Substitutions in a minibinder against an aminoglycoside phosphotransferase

The starting design was a 63-residue minibinder that lay with its second and third strands against an aminoglycoside phosphotransferase from Actinomycetes. All structures and outcomes described here were computational predictions, untested by experiment.

The target sequence was: MAAAGALLRAMHDATRGSELAGCSPVVCHHDAAPNNAVFVDGLPTAWIDFDTAAPGSPLEDLGYAAWTWCIASKCTVPVERQAEQVKILADAYGVQGPERGAVVDAILERQARNARFWAELMASPDTAPAEPEVLASRIEWSRREFAFTASNRSVFEDALA

The starting binder sequence was: SPRLANVNFWLGEGQFMVEVPESTSDEEAKKIIKEFAMEELDISEEEYEKKYEGKAEINIINL

Co-folded model of the target and the binder:
Amino acid sequence: MAAAGALLRAMHDATRGSELAGCSPVVCHHDAAPNNAVFVDGLPTAWIDFDTAAPGSPLEDLGYAAWTWCIASKCTVPVERQAEQVKILADAYGVQGPERGAVVDAILERQARNARFWAELMASPDTAPAEPEVLASRIEWSRREFAFTASNRSVFEDALA
Amino acid sequence: SPRLANVNFWLGEGQFMVEVPESTSDEEAKKIIKEFAMEELDISEEEYEKKYEGKAEINIINL
Repeated sequence: MAAAGALLRAMHDATRGSELAGCSPVVCHHDAAPNNAVFVDGLPTAWIDFDTAAPGSPLEDLGYAAWTWCIASKCTVPVERQAEQVKILADAYGVQGPERGAVVDAILERQARNARFWAELMASPDTAPAEPEVLASRIEWSRREFAFTASNRSVFEDALA
Repeated sequence: SPRLANVNFWLGEGQFMVEVPESTSDEEAKKIIKEFAMEELDISEEEYEKKYEGKAEINIINL
């Protein structure tokens, strides 16, 4: 997880104060999950698929990365070990001060945002990018992961403290 | 350090994760996460191969 955190930081630092960031602190990837990384010898080395990239705050990307890289309700990994990986990712990114206390809320916001995104697309059949059953499954996944993270909030907060 | 096998389904079934020993090869880790996903989805290998083979994204991550 350290390599993923460092790679995300490098992307944000490259866009900080640029014209592409506008009035925002950085350019966010918005989809910085394992499936959008290039792996060399089990380590992420580059981000791909910038279709949803836009100006934003670092916490938006960090929340999504911490979720998609470290947290799953469907896994053999105990939640305490998942929280250790969130800490490693956040440390490698260099999250400090008040923003460190906001990481879990950022995870929850991205899970909720993902559920809303797919629900809005499913409600607009002319623009739906997939079959209704696929969209419904993405909504259910996002809500399940929100519930898992929220019910274990103190475990994640304690690891980040 | 252990390795993490991660699978994300393009069909929206979500994300599954399995931790494996450091000595586990990429090939074996992919087999383990596929078997875990089949159990969680309650599907046969034939059903998995028809729906997901070549479509599901599997990542093997060194922790």

In the binder's second strand, M17 and E19 made backbone hydrogen bonds to the target loop carrying K74 and T76, and E19 formed a salt bridge with target R81. Binder F16, V18 and F36 rested against the same loop, while Q15 touched target T68 and W141. The third strand ran past target P34, N35, F39 and G42, ending near M1 and Q85. Each design was built from and compared with the best one so far, called the reference.

The main point about F36K was that it weakened the predicted interaction with the target. From the binder's first helix, the phenylalanine had covered target K74, C75 and T76. Lysine made no lasting contact, and the backbone hydrogen bond from binder M17 to K74 disappeared. A positive side chain was probably a poor replacement for a ring lying beside a target lysine.

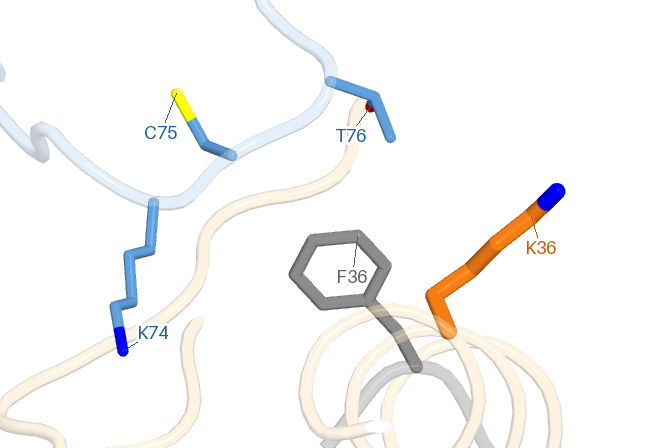
F36K beside target K74, C75 and T76, with the old side chain gray, the new one orange and target residues blue. Only one of the repeated predictions is pictured each time, with dashes for its possible hydrogen bonds; the text goes by what most predictions agree on, which may be fewer bonds.

The F16E substitution seemed to hurt predicted binding. In the second strand, phenylalanine had leaned on target K74, whereas glutamate formed salt bridges with R138 and R144 and touched W141. The binder shifted, and its W10 and Q15 lost their hydrogen bonds to target R138 and T68, although Q15 and E19 found new ones. The salt bridges apparently did not repay the loss of the original fit.

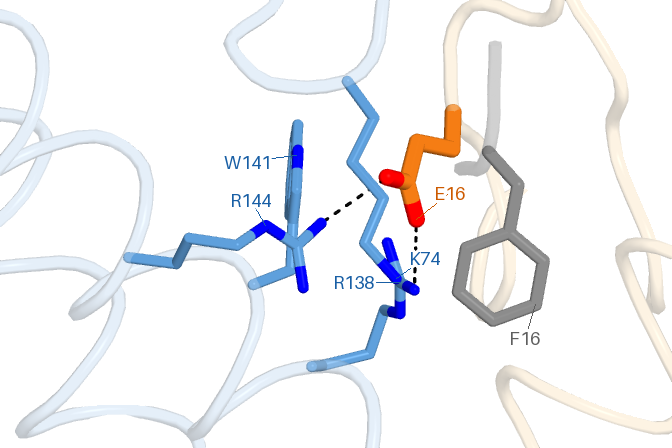
F16E with target K74, R138, W141 and R144, the old binder overlaid on the new pose.

All told, the design with E13L and N62Y was predicted to bind much more weakly. Loop position 13 only grazed the target with either side chain. In the third strand, tyrosine lay against target D41, G42 and L43 and kept the backbone bond to G42, but lost asparagine's hydrogen bond to the D41 backbone. Binder L63 also left target M1. Exchanging a polar contact for bulk may have been costly, though E13L could have contributed.

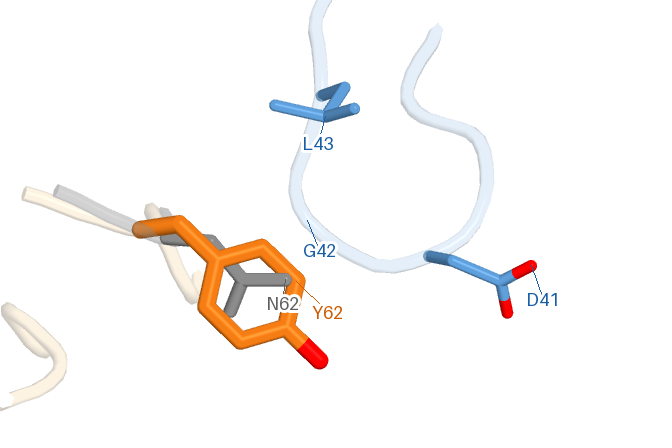
N62Y beside target D41, G42 and L43.

The binder with Q15F and E19P fell far short of the reference in the predictions, and could not be placed reliably on the target. Both positions lay in the second strand, where Q15 had hydrogen-bonded to the backbone of target T68, and E19 had engaged T76 and R81. Proline has neither a backbone NH nor a charge, making it a plausible culprit, but the substitutions were not tested separately.

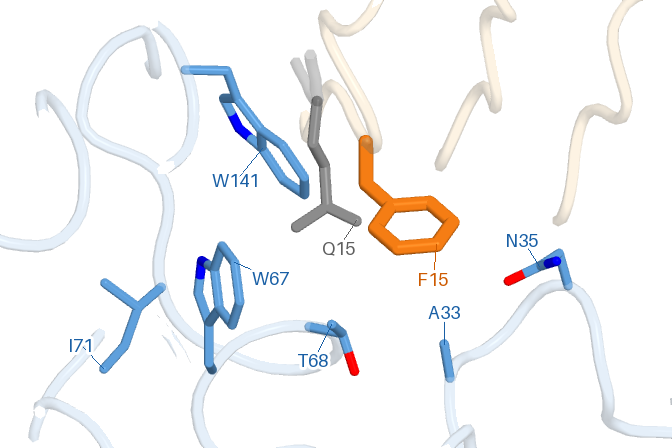
Q15F with target A33, N35, W67, T68, I71 and W141.

The design with L11V and F36H was expected to bind less avidly than the reference. The shorter valine in the binder's loop hardly reached target V134, which leucine had covered, and histidine only brushed K74 and T76. Binder M17 again lost its backbone bond to K74. Both substitutions reduced nonpolar contact, so either could have been responsible.

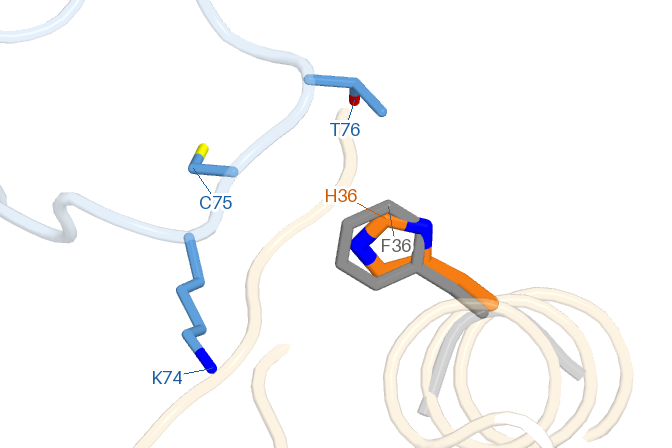
F36H beside target K74, C75 and T76.

The thing to note about E57T was that it strengthened the predicted interaction. In the third strand, glutamate had both touched and hydrogen-bonded to target N35. Threonine kept only the touch, and binder M17 lost contact with target I71, so the contacts did not explain the gain. One possibility was that threonine, which branches at its beta carbon and favors strands, steadied this part of the binder. This design became the reference.

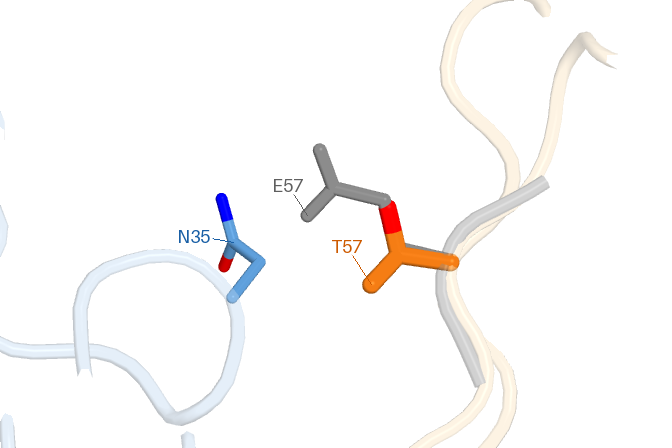
E57T beside target N35.

Together, K55N and N59T seemed to help predicted binding. Loop position 55 had no persistent target contact before or after, and threonine at 59 sat against target P34 and F39 as asparagine had. Its methyl group and strand preference may have suited that nonpolar patch, although the credit could not be divided between the substitutions. Both were carried forward in the new reference.

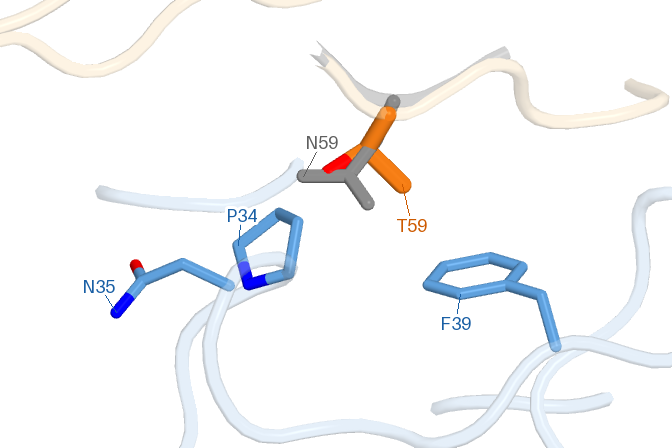
N59T with target P34, N35 and F39.

Overall, the design with F36N and I61Q was predicted to bind about as well as the reference. Asparagine at 36 let go of the target loop, and binder M17 lost its backbone bonds to K74 and T76. In the third strand, glutamine at 61 gave up isoleucine's contact with target P34, kept F39 and W69, and hydrogen-bonded to the M1 backbone. Binder N8 and E13 also gained contacts, with target N35 and S137. These gains may have offset the losses, and the reference was retained.

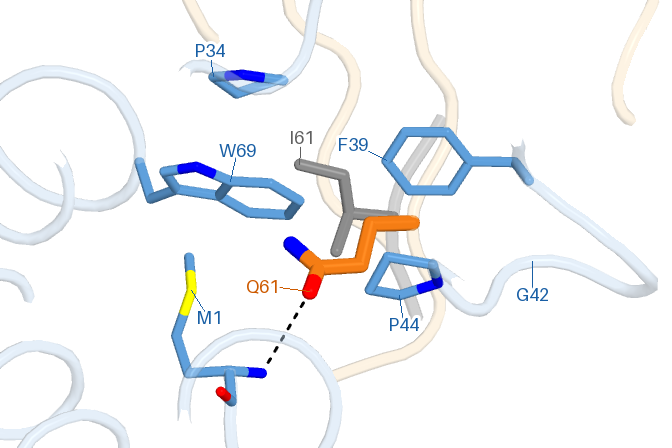
I61Q with target M1, P34, F39, G42, P44 and W69.

The binder with A5V and A56V outperformed the reference in predicted binding. Neither position, in the first and third strands respectively, held a steady contact with the target before or after, but a backbone hydrogen bond appeared between binder E13 and target R144. Valine favors strands more than alanine does, so the benefit may have come indirectly from a firmer sheet. This design became the reference, now carrying E57T, K55N, N59T, A5V and A56V.

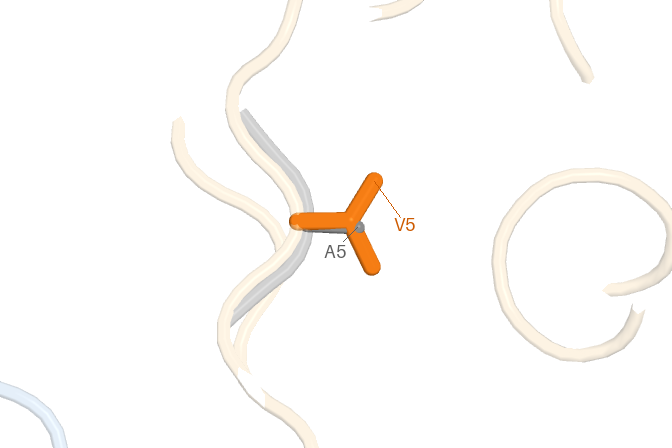
A5V, with no target residue near enough to be drawn.

The design with L4K and E19D was expected to bind far less avidly, and no dependable pose emerged. L4, in the first strand, had lightly touched target M1, W69 and V77, while E19 had contacted T76, V77 and R81. Aspartate kept the charge but may have been too short to reach R81 comfortably. Alternatively, lysine may have been unwelcome in the largely nonpolar surroundings of position 4.

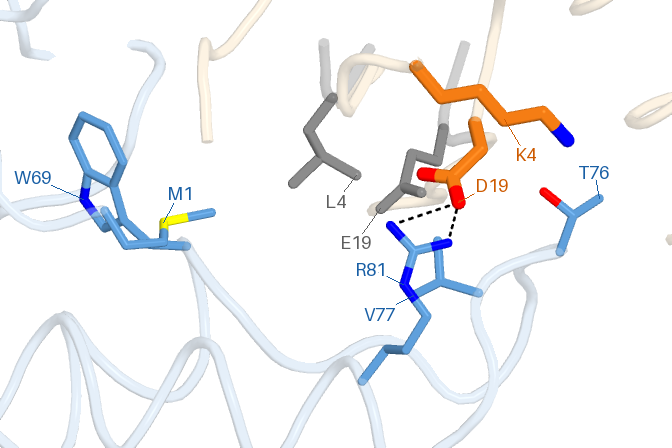
L4K and E19D with target M1, W69, T76, V77 and R81.

What mattered about M17L was that it weakened the predicted interaction. Leucine preserved the backbone bonds to target K74 and T76 and the contact with A72, but lost methionine's contact with C75. Binder E13, E19 and E40 also lost their respective links to target R144, V77 and K74. The flexible, unbranched methionine probably fitted this loop in a way that a similarly hydrophobic but branched side chain could not.

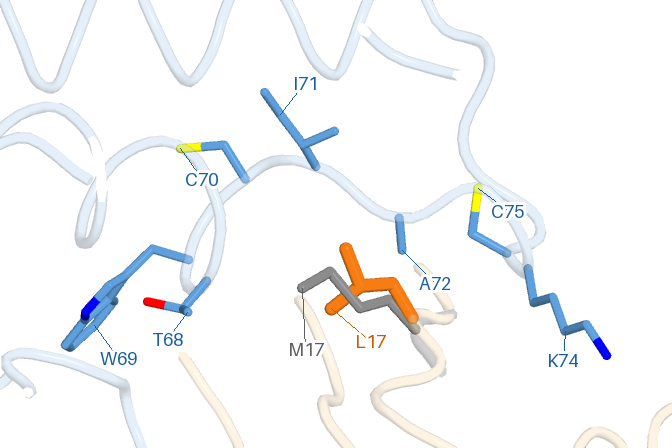
M17L with target T68, W69, C70, I71, A72, K74 and C75.

The combination of G14A and L63Y appeared to hurt predicted binding badly. Loop position 14 only skimmed target W141 in either form, but neighboring binder G12 and E13 lost their backbone bonds to R138 and R144. At the binder's C terminus, tyrosine kept leucine's contact with target Q85 and lost M1. New contacts from binder Q15 and M17 did not make up the difference. The loop may have needed glycine's backbone freedom, or the terminal site may have suited leucine better.

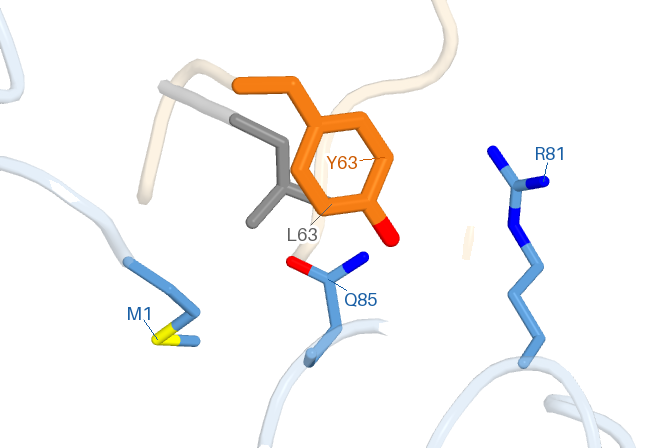
L63Y beside target M1, R81 and Q85.

On the whole, the design with M17D and N62T was predicted to bind far more weakly, and its placement was too uncertain for new contacts to be read. Aspartate put a short, charged group where methionine had nestled against target A72 and C75. Threonine replaced the amide that had bonded to the backbone of target D41. Either could have unsettled the complex, although the earlier M17L result had already shown position 17 to be sensitive.

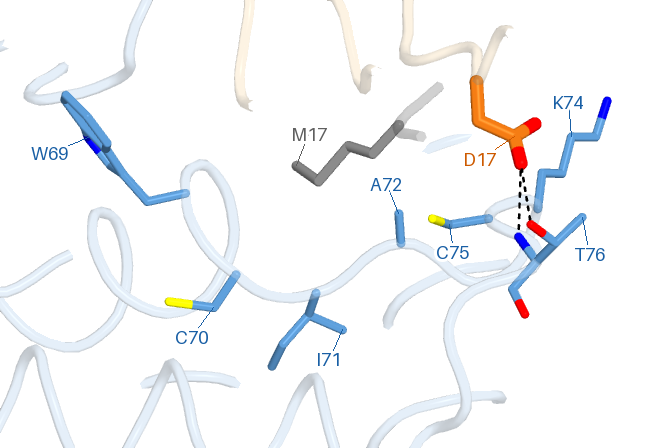
M17D with target W69, C70, I71, A72, K74, C75 and T76.

The binder with K51L and L63I greatly underperformed the reference in predicted binding. In the second helix, K51 had formed a salt bridge with target E133, and leucine offered no lasting contact in its place. Isoleucine at 63 only brushed target M1 and Q85, where leucine had sat closely. Both the lost charge pair and the altered branching were plausible causes.

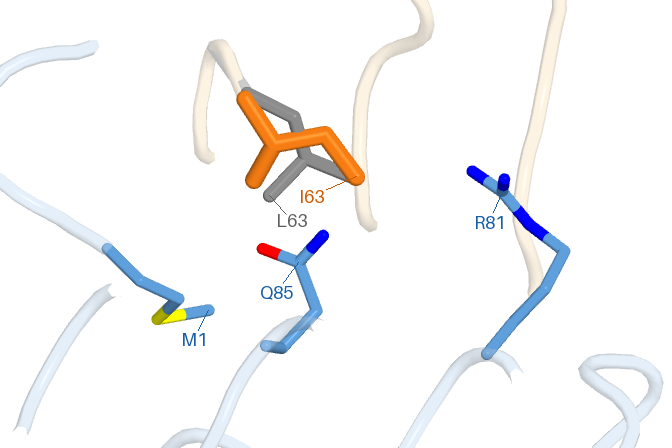
L63I beside target M1, R81 and Q85.

The design with F36H and E40T was expected to bind much less avidly than the reference. Both positions lay in the first helix. Histidine made only glancing contact with target K74, C75 and T76, and threonine touched K74 without the salt bridge that glutamate had supplied. Binder M17 lost its backbone bonds to K74 and T76, suggesting that the helix had helped hold the target loop against the second strand.

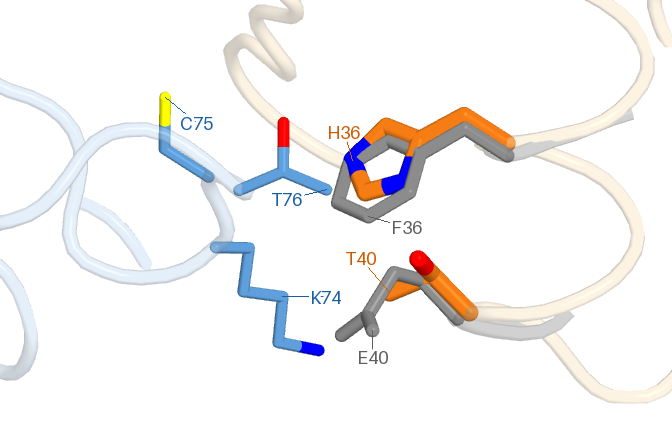
F36H and E40T beside target K74, C75 and T76.

The notable thing about F16E with V18A was that the pair greatly weakened the predicted interaction. This time glutamate stayed against target K74, without the arginine salt bridges seen earlier. Alanine scarcely reached T76 and V77, whereas valine had rested on T76, and binder M17 lost its backbone bond to K74. Since F16E had been unfavorable alone, it probably contributed here, and the smaller side chain at 18 may have loosened the strand further.

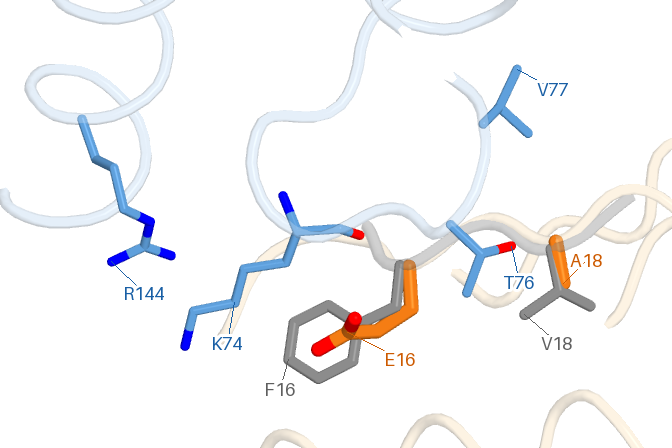
F16E and V18A with target K74, T76, V77 and R144.

The F16M substitution seemed to do little to predicted binding. Methionine lay against target K74 as phenylalanine had. Binder M17 gained contact with target W69, while E13 and E40 lost their links to R144 and K74. Taken with the glutamate designs, this suggested that position 16 benefited from a sizable nonpolar side chain but did not require a ring. The reference was retained.

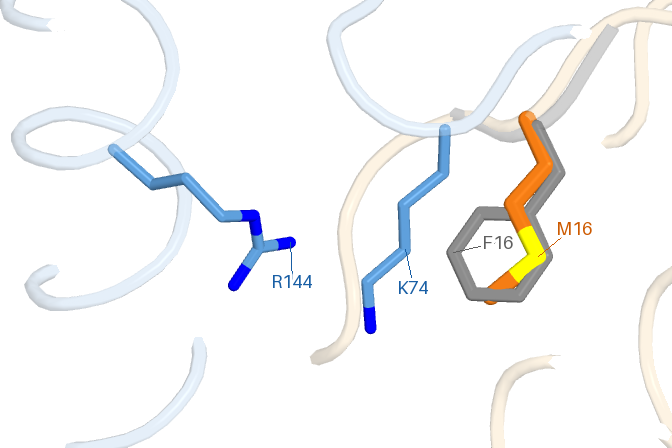
F16M with target K74 and R144.

The best design overall therefore carried A5V, K55N, A56V, E57T and N59T. It was predicted to bind far better than the starting design, with a confidently modelled interface.

Its sequence was: SPRLVNVNFWLGEGQFMVEVPESTSDEEAKKIIKEFAMEELDISEEEYEKKYEGNVTITIINL

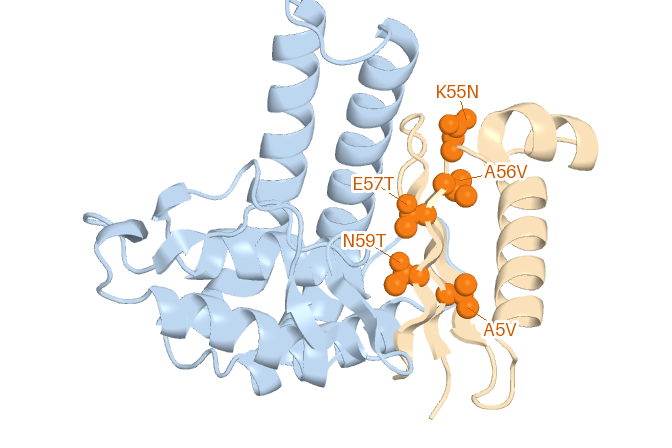
The whole final complex, with the target pale blue, the binder pale orange and the side chains that differ from the start as orange spheres.

The predictions favored a binder whose second strand paired with the target loop around K74 and T76. Methionine suited binder position 17, and phenylalanine or methionine suited 16. Phenylalanine at 36 supported the pairing: every design replacing it lost the backbone bond from binder M17 to target K74, although one that also carried I61Q held level. Along the third strand, the predictions favored threonine at 57 beside target N35 and, as part of a pair, at 59 beside P34 and F39. Valines at 5 and 56, away from the target, also helped as a pair.

Evidence from paired substitutions, and so less certain, favored keeping the binder's charged E19, E40 and K51 opposite target R81, K74 and E133. It likewise supported nonpolar L11, V18 and L63, glycine at 14, and the amides of Q15 and N62. The substitutions to avoid were lysine at 36, glutamate at 16, leucine at 17 and, more tentatively, aspartate at 17, proline or aspartate at 19, and tyrosine at 62 or 63.